# Stepwise substitutions in a minibinder against a Flavobacterium DUF4248 protein

The starting design is a 72-residue helical minibinder that rests mainly through its third and fourth helices on the target, a DUF4248 domain-containing protein from Flavobacterium.

Target sequence: MNTQEMELQTLPYSVNKKKLTALYVASGMTERQIRDGINTIIADNRKLPSDKPVNVQNIWNCEFMEFVDTYGLPKGYKK

Starting design: SEEERARIIQRFADAADANPSPALAKQAEDMAEGLPPEAKQSLRILYQFLLNYYTDLRDYPKAHSFLRKMAQ

Predicted structure:
């Protein structure tokens, strides 16, 4: 394979949970792993109460970057 | 080899994830503390299990501590 002919996509600045899931399922993660990872980041970052589900669908850039730092770039993407 | 160790640890994590308990979570924590820091694949497997375990309990600060260890 000639890597010079492949072009990596620039990582989007912002994603919601639906897009995050699509990116990382394509990279081989389970939906549970993705959900648990991003919900943990969101809940701790936003100091959400522990007795309620994490229902927000928006992901702040700093939360997305922490997810990327933890799990790596999704397949086909560059920073 | 680290690959063989990681396979053994993955089997533990899969079994523990199928039937989780505080005893298995403690065992995973103890196993991670006993591994050398260069055992990155094995540590990542254990931290992923612990992240999922504490997330299911909605203990997000503790789940997040294991997520941060995965990022290192």
């Amino acid at each position: 394979m000639n890597t010079q002919e492949m072009e990596l996509q620039t990582l989007p600045y912002s994603v919601n949970k639906k897009k995050l899931t699509a990116l990382y399922v394509a990279s081989g993660m389970t939906e549970r792993q993705i959900r648990d990872g991003i919900n943990t980041i969101i809940a701790d970052n936003r100091k959400l109460p522990s007795d309620k589900p994490v229902n927000v669908q928006n992901i702040w850039n700093c939360e997305f970057m922490e997810f990327v730092d933890t799990y790596g770039l999704p397949k086909g993407y560059k920073k | 080899s680290e690959e063989e160790r990681a396979r053994i640890i993955q089997r533990f994590a899969d079994a523990a994830d199928a039937n989780p308990s505080p005893a298995l979570a403690k065992q995973a924590e103890d196993m991670a503390e006993g591994l050398p820091p260069e055992a990155k694949q094995s540590l990542r497997i254990l931290y992923q299990f612990l992240l999922n375990y504490y997330t299911d309990l909605r203990d997000y600060p503790k789940a997040h501590s294991f997520l941060r260890k995965m990022a290192q």

Nothing here is measured: all structures and effects on binding are computed.

Binder helix 3 lies along the target's Arg32, Asp36 and Thr40, and the following loop reaches the target loop around Ser50. Helix 4 runs from the target's Thr40 and Asp44 toward its Glu66, Thr70 and Tyr71. The binder's Asp17 and Asp56 form salt bridges with target Arg32.

Each step alters the parent sequence, meaning the best design so far, and is compared with it. Substitutions always refer to the binder.

## Step 1: Tyr60Ser

Tyr60, in helix 4, packs against the target's Thr40, Ala43 and Val54. Serine here is predicted to destabilize binding. It only grazes the target, and the binder's Arg58 and His64 each lose a hydrogen bond. The ring probably covers a partly nonpolar patch that serine cannot span, so tyrosine stays.

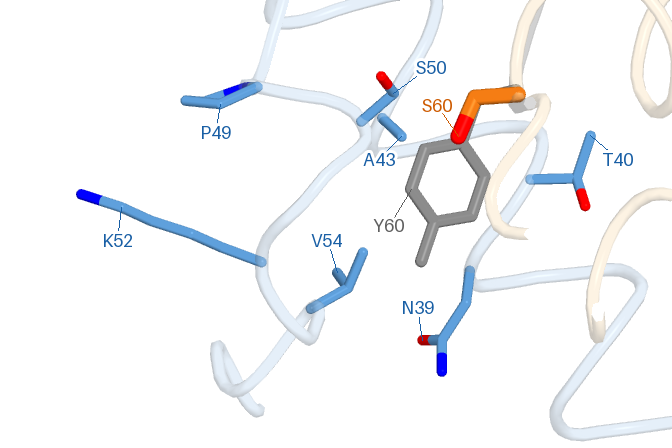
Tyr60Ser near target Thr40, Ala43 and Val54, with the old side chain gray, the new one orange and target residues blue. These views use one predicted model apiece and draw its polar contacts as dashes; the text follows the consensus of the predictions, so the two can differ.

## Step 2: Asn52Ser/Leu67Ala

Asn52, in helix 3, rests against target Arg32, while Leu67, in helix 4, contacts target Gly37, Ile41, Glu66 and Thr70. The double variant is predicted to bind better than the parent sequence.

Ser52 hydrogen-bonds to target Asp36, and Ala67 only brushes target Thr70. The binder's Gln48, Leu51 and Ala71 gain contacts with the target's Gln33, Asp36 and Asp69, respectively. Smaller side chains may let the helices settle closer, though neither substitution can be credited alone. Both are carried forward.

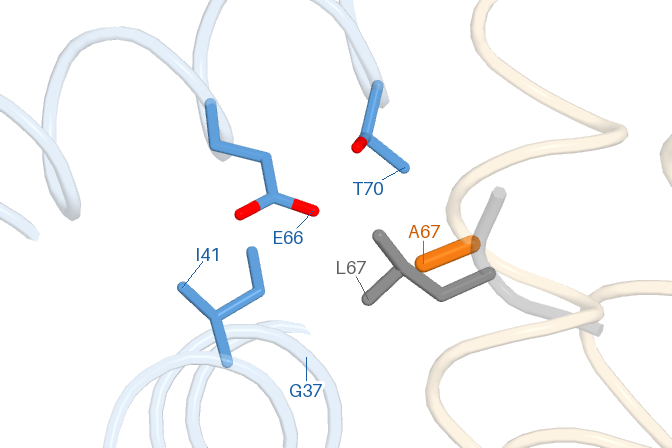
Leu67Ala beside target Gly37, Ile41, Glu66 and Thr70.

## Step 3: Pro61Ser

Pro61, early in helix 4, lightly touches target Asp44. Introduce serine and the prediction is a decline in binding. The light touch persists, so contacts do not explain the result; proline's rigidity may help shape the start of the helix. Proline is kept.

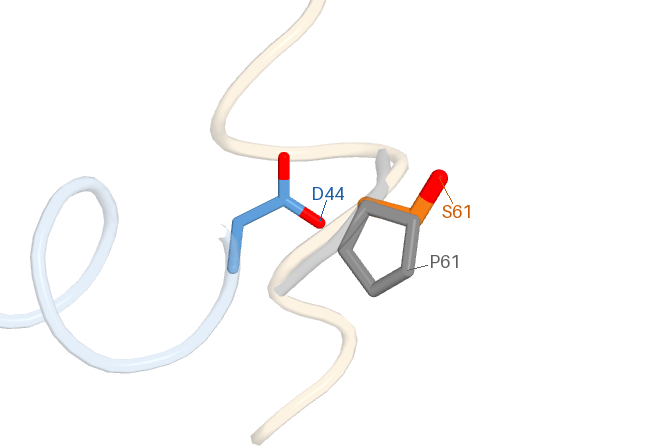
Pro61Ser next to target Asp44.

## Step 4: Arg58Gln

Arg58, in the loop between helices 3 and 4, lies against the target's Ser50, Lys52 and Pro53 and hydrogen-bonds to its Asp51 backbone. Glutamine is expected to weaken the complex greatly, and no reliable placement emerges for the variant. Arginine's reach and hydrogen-bond donors probably suit this target loop, and it stays.

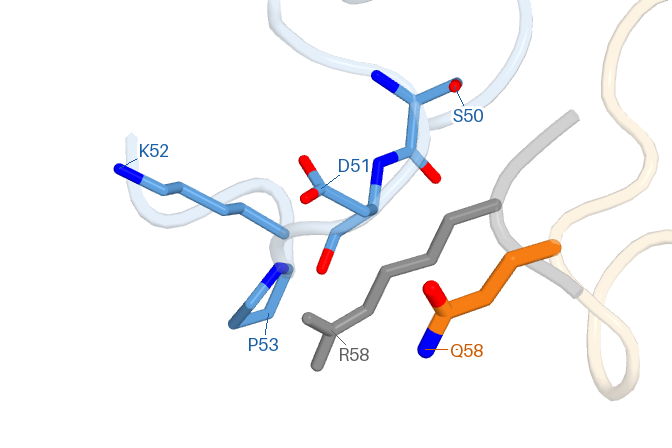
Arg58Gln beside target Ser50, Asp51, Lys52 and Pro53.

## Step 5: Ala67Phe

Ala67 makes only glancing contact with target Thr70. Phenylalanine renders the modelled binder far less sticky. The ring touches the target's Gly37, Thr40, Ile41, Glu66, Thr70 and Tyr71, but the binder's Gln48, Leu51 and Ala63 each lose packing. It may wedge the surfaces apart, a reminder that a side chain can touch more and still fit worse. Alanine remains.

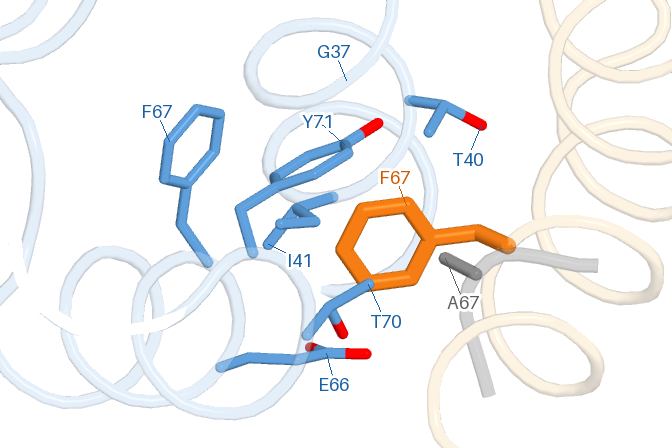
Ala67Phe among target Gly37, Thr40, Ile41, Glu66, Thr70 and Tyr71.

## Step 6: Ala63Leu

Ala63, in helix 4, sits against target Thr40. The predicted verdict on leucine is strongly destabilizing, and the variant cannot be docked with confidence. Where a methyl group already meets the target, there is probably no room for more. The parent sequence stands.

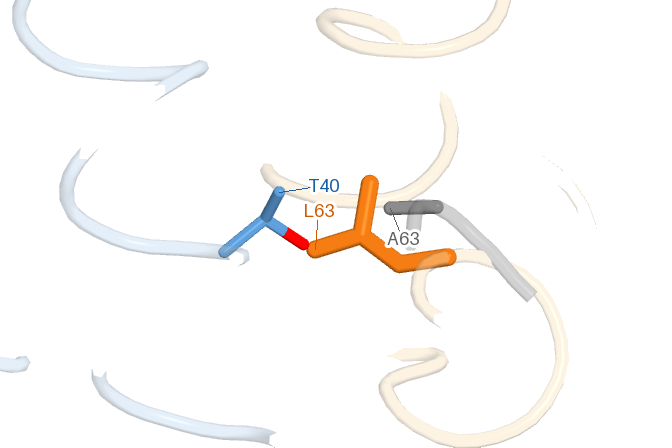
Ala63Leu near target Thr40, with the variant laid onto the earlier design's pose.

## Step 7: Pro61Phe

Pro61 still just skims target Asp44. The phenylalanine variant is computed to perform far worse than the parent sequence and is dropped. The ring also just skims that aspartate, leaving contacts uninformative. With both a small polar and a large aromatic replacement faring worse, proline's backbone constraint is the likelier explanation.

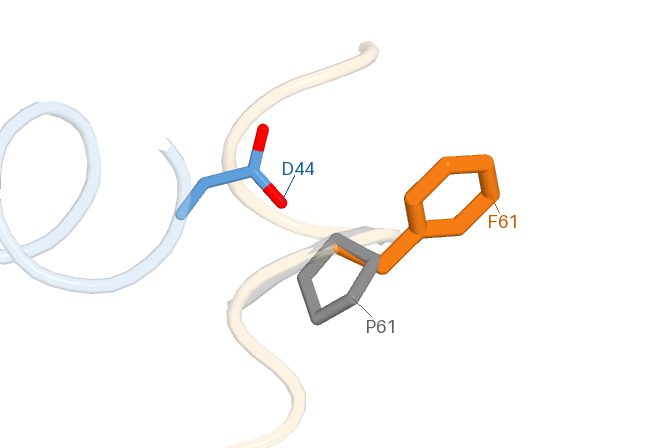
Pro61Phe next to target Asp44.

## Step 8: Ala63Thr/Ala71Tyr

Ala63 meets target Thr40, and Ala71, just past helix 4, meets target Asp69. Introduce threonine and tyrosine together and predicted binding falls steeply, with no dependable pose. Crowding at position 63 would agree with step 6, but either substitution could be responsible. Both alanines stay.

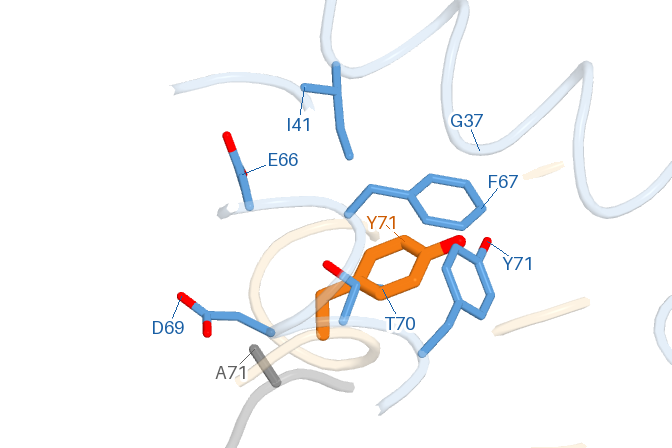
Ala71Tyr with target Glu66, Asp69, Thr70 and Tyr71, the variant laid onto the earlier design's pose.

## Step 9: Thr55Ala

Thr55, in helix 3, packs against target Asp36; its initial hydrogen bond to target Thr40 is already absent in the parent sequence. Alanine is expected to strengthen the complex greatly.

Ala55 keeps the Asp36 contact, while binder Leu51 loses its contact with target Thr40. No new interaction explains the gain. Alanine favors a helix more than branched threonine does, and may also relieve crowding. It joins the parent sequence.

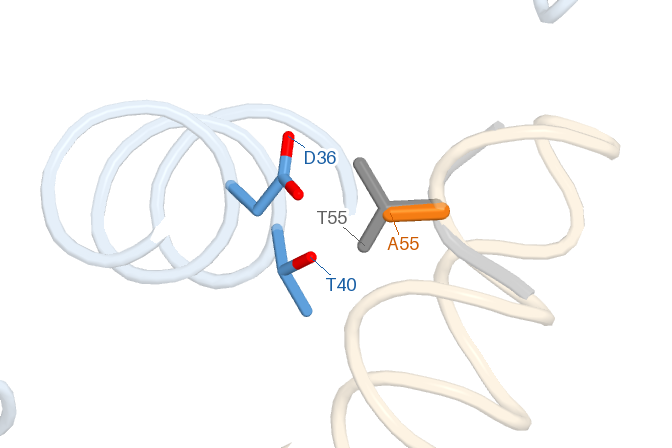
Thr55Ala beside target Asp36 and Thr40.

## Step 10: His64Arg

His64, in helix 4, rests on target Thr40 and hydrogen-bonds to target Asp44 and Glu66. Arginine makes the modelled binder stickier.

Arg64 forms salt bridges with both acids and packs against the target's Thr40 and Asn45. Binder Arg68 also pairs with target Glu66, and the Ala67 backbone gains a hydrogen bond to target Thr70. A long, positively charged side chain probably suits this acidic patch better than mostly neutral histidine. Arg64 is carried forward.

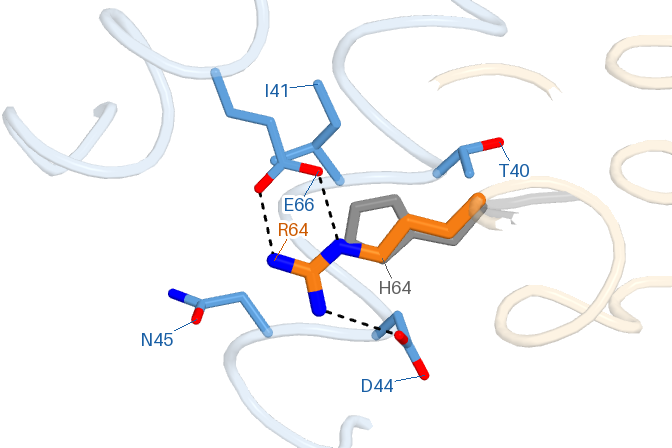
His64Arg among target Thr40, Ile41, Asp44, Asn45 and Glu66.

## Step 11: Leu51Met

Leu51, in helix 3, lies against target Asp36. Methionine is predicted to be strongly destabilizing for binding, and the variant finds no trustworthy pose. Both residues are hydrophobic, so leucine's branched shape may be what counts. Leucine is retained.

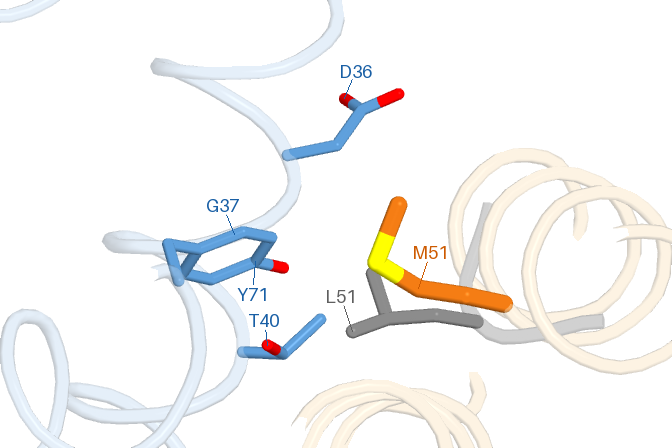
Leu51Met near target Asp36, Gly37, Thr40 and Tyr71.

## Step 12: Ala67Pro

Ala67 now hydrogen-bonds through its backbone to target Thr70. In the prediction, the proline variant performs far worse than the parent sequence.

Pro67 packs against that threonine, but the hydrogen bond is gone. Binder Arg64 and Arg68 rearrange their contacts, and Arg58 loses a hydrogen bond to the backbone of target Ser50. Unlike Pro61 near the helix start, a proline this far along probably distorts helix 4. Alanine stays.

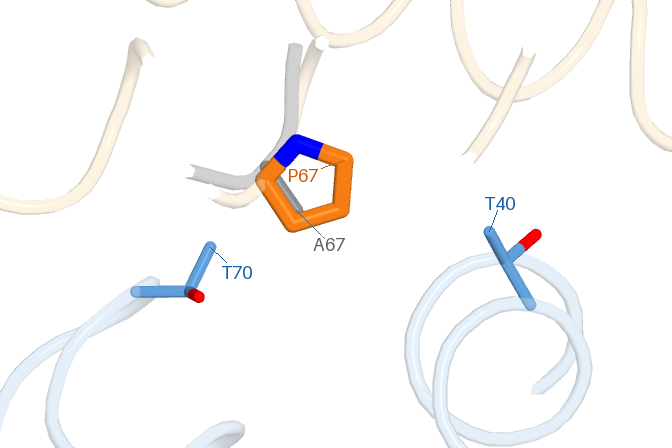
Ala67Pro near target Thr40 and Thr70.

## Step 13: Arg64Lys/Met70Ser

Arg64 bridges target Asp44 and Glu66, while Met70, late in helix 4, packs against target Thr70 and Tyr71. Introduce lysine and serine and the modelled result is a sharp decline in binding, with the placement left uncertain. Lysine keeps the charge but may span the acids less well, and serine gives up hydrophobic bulk. Their effects cannot be separated, and neither is kept.

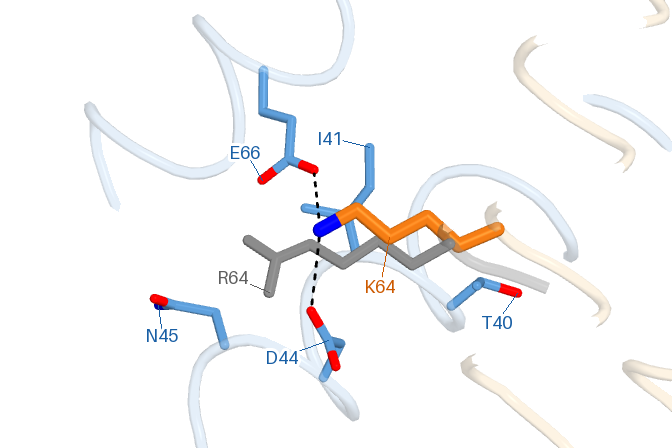
Arg64Lys among target Thr40, Ile41, Asp44, Asn45 and Glu66.

## Step 14: Gln48Leu

Gln48, in helix 3, contacts target Gln33 and Tyr71 and hydrogen-bonds to the tyrosine. Leucine is expected to weaken the complex greatly. It scarcely reaches either residue, and the binder's Arg44, Ala67 and Met70 all lose interactions with target Thr70. The amide's hydrogen bond probably anchors this end of the interface, so glutamine remains.

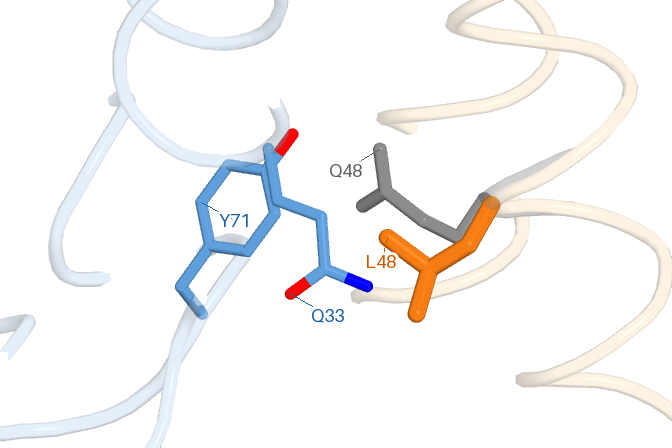
Gln48Leu beside target Gln33 and Tyr71.

## Step 15: Arg58Met/Ala63Arg

Arg58 hydrogen-bonds to the backbone of target Ser50 and Asp51, and Ala63 rests on target Thr40. The pair of substitutions leaves the modelled binder far less sticky and without a credible pose. Lost hydrogen bonds at 58 and crowding at 63 would echo steps 4 and 6, though the share of each is unknown. The parent sequence is unchanged.

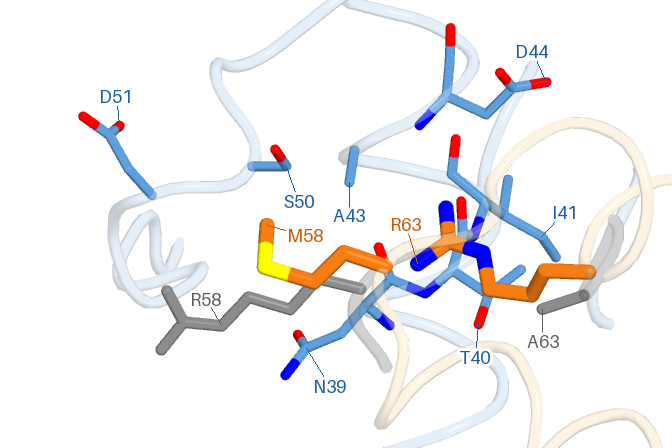
Arg58Met/Ala63Arg near target Thr40, Asp44, Ser50 and Asp51, with the variant laid onto the earlier design's pose.

## Step 16: Leu51Asn

Leu51 still packs against target Asp36. The computed verdict on asparagine is strongly destabilizing, again without a settled pose. Asparagine is branched but polar, and methionine is nonpolar but unbranched, which suggests that the position needs both leucine's shape and its hydrophobicity. Leucine stays.

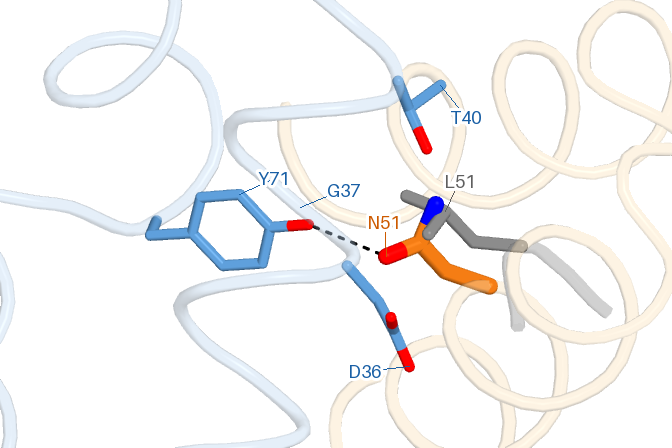
Leu51Asn near target Asp36, Gly37, Thr40 and Tyr71.

## The resulting design and what the target wants

The best design overall, reached at step 10, carries Asn52Ser/Thr55Ala/His64Arg/Leu67Ala. It is predicted to bind far better than the starting design, with a confidently modelled interface.

Final design: SEEERARIIQRFADAADANPSPALAKQAEDMAEGLPPEAKQSLRILYQFLLSYYADLRDYPKARSFARKMAQ

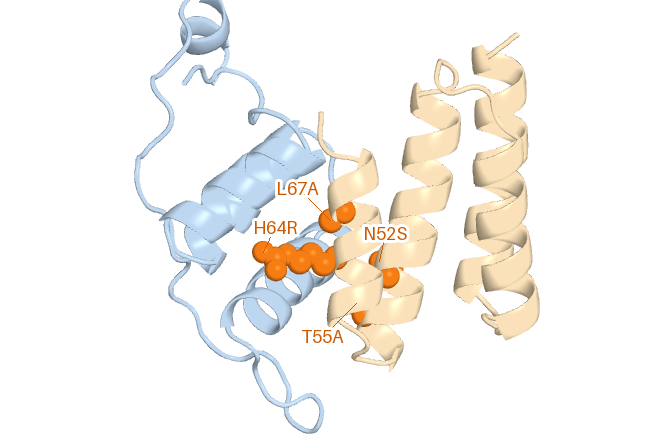
The final complex, with the target pale blue, the binder pale orange and side chains that differ from the start as orange spheres.

The predictions favor small side chains where the binder's helices meet the target closely: alanine at 55 against target Asp36, at 63 against target Thr40 and at 67 beside target Thr70. Ser52 adds a hydrogen bond to target Asp36, although it is tested only together with Ala67.

Around these positions, they favor longer side chains matched to their partners: Gln48 bonding to target Tyr71, Leu51 packing on target Asp36, Arg58 holding the backbone of target Ser50 and Asp51, Tyr60 covering target Thr40, Ala43 and Val54, and Arg64 bridging target Asp44 and Glu66. The binder's Asp17 and Asp56 keep their salt bridges to target Arg32 but are never varied.

The predictions argue against adding bulk at 63 or 67, placing proline at 67 or removing it from 61, shrinking Tyr60, and replacing Gln48, Leu51 or Arg58, even with residues of similar size or polarity.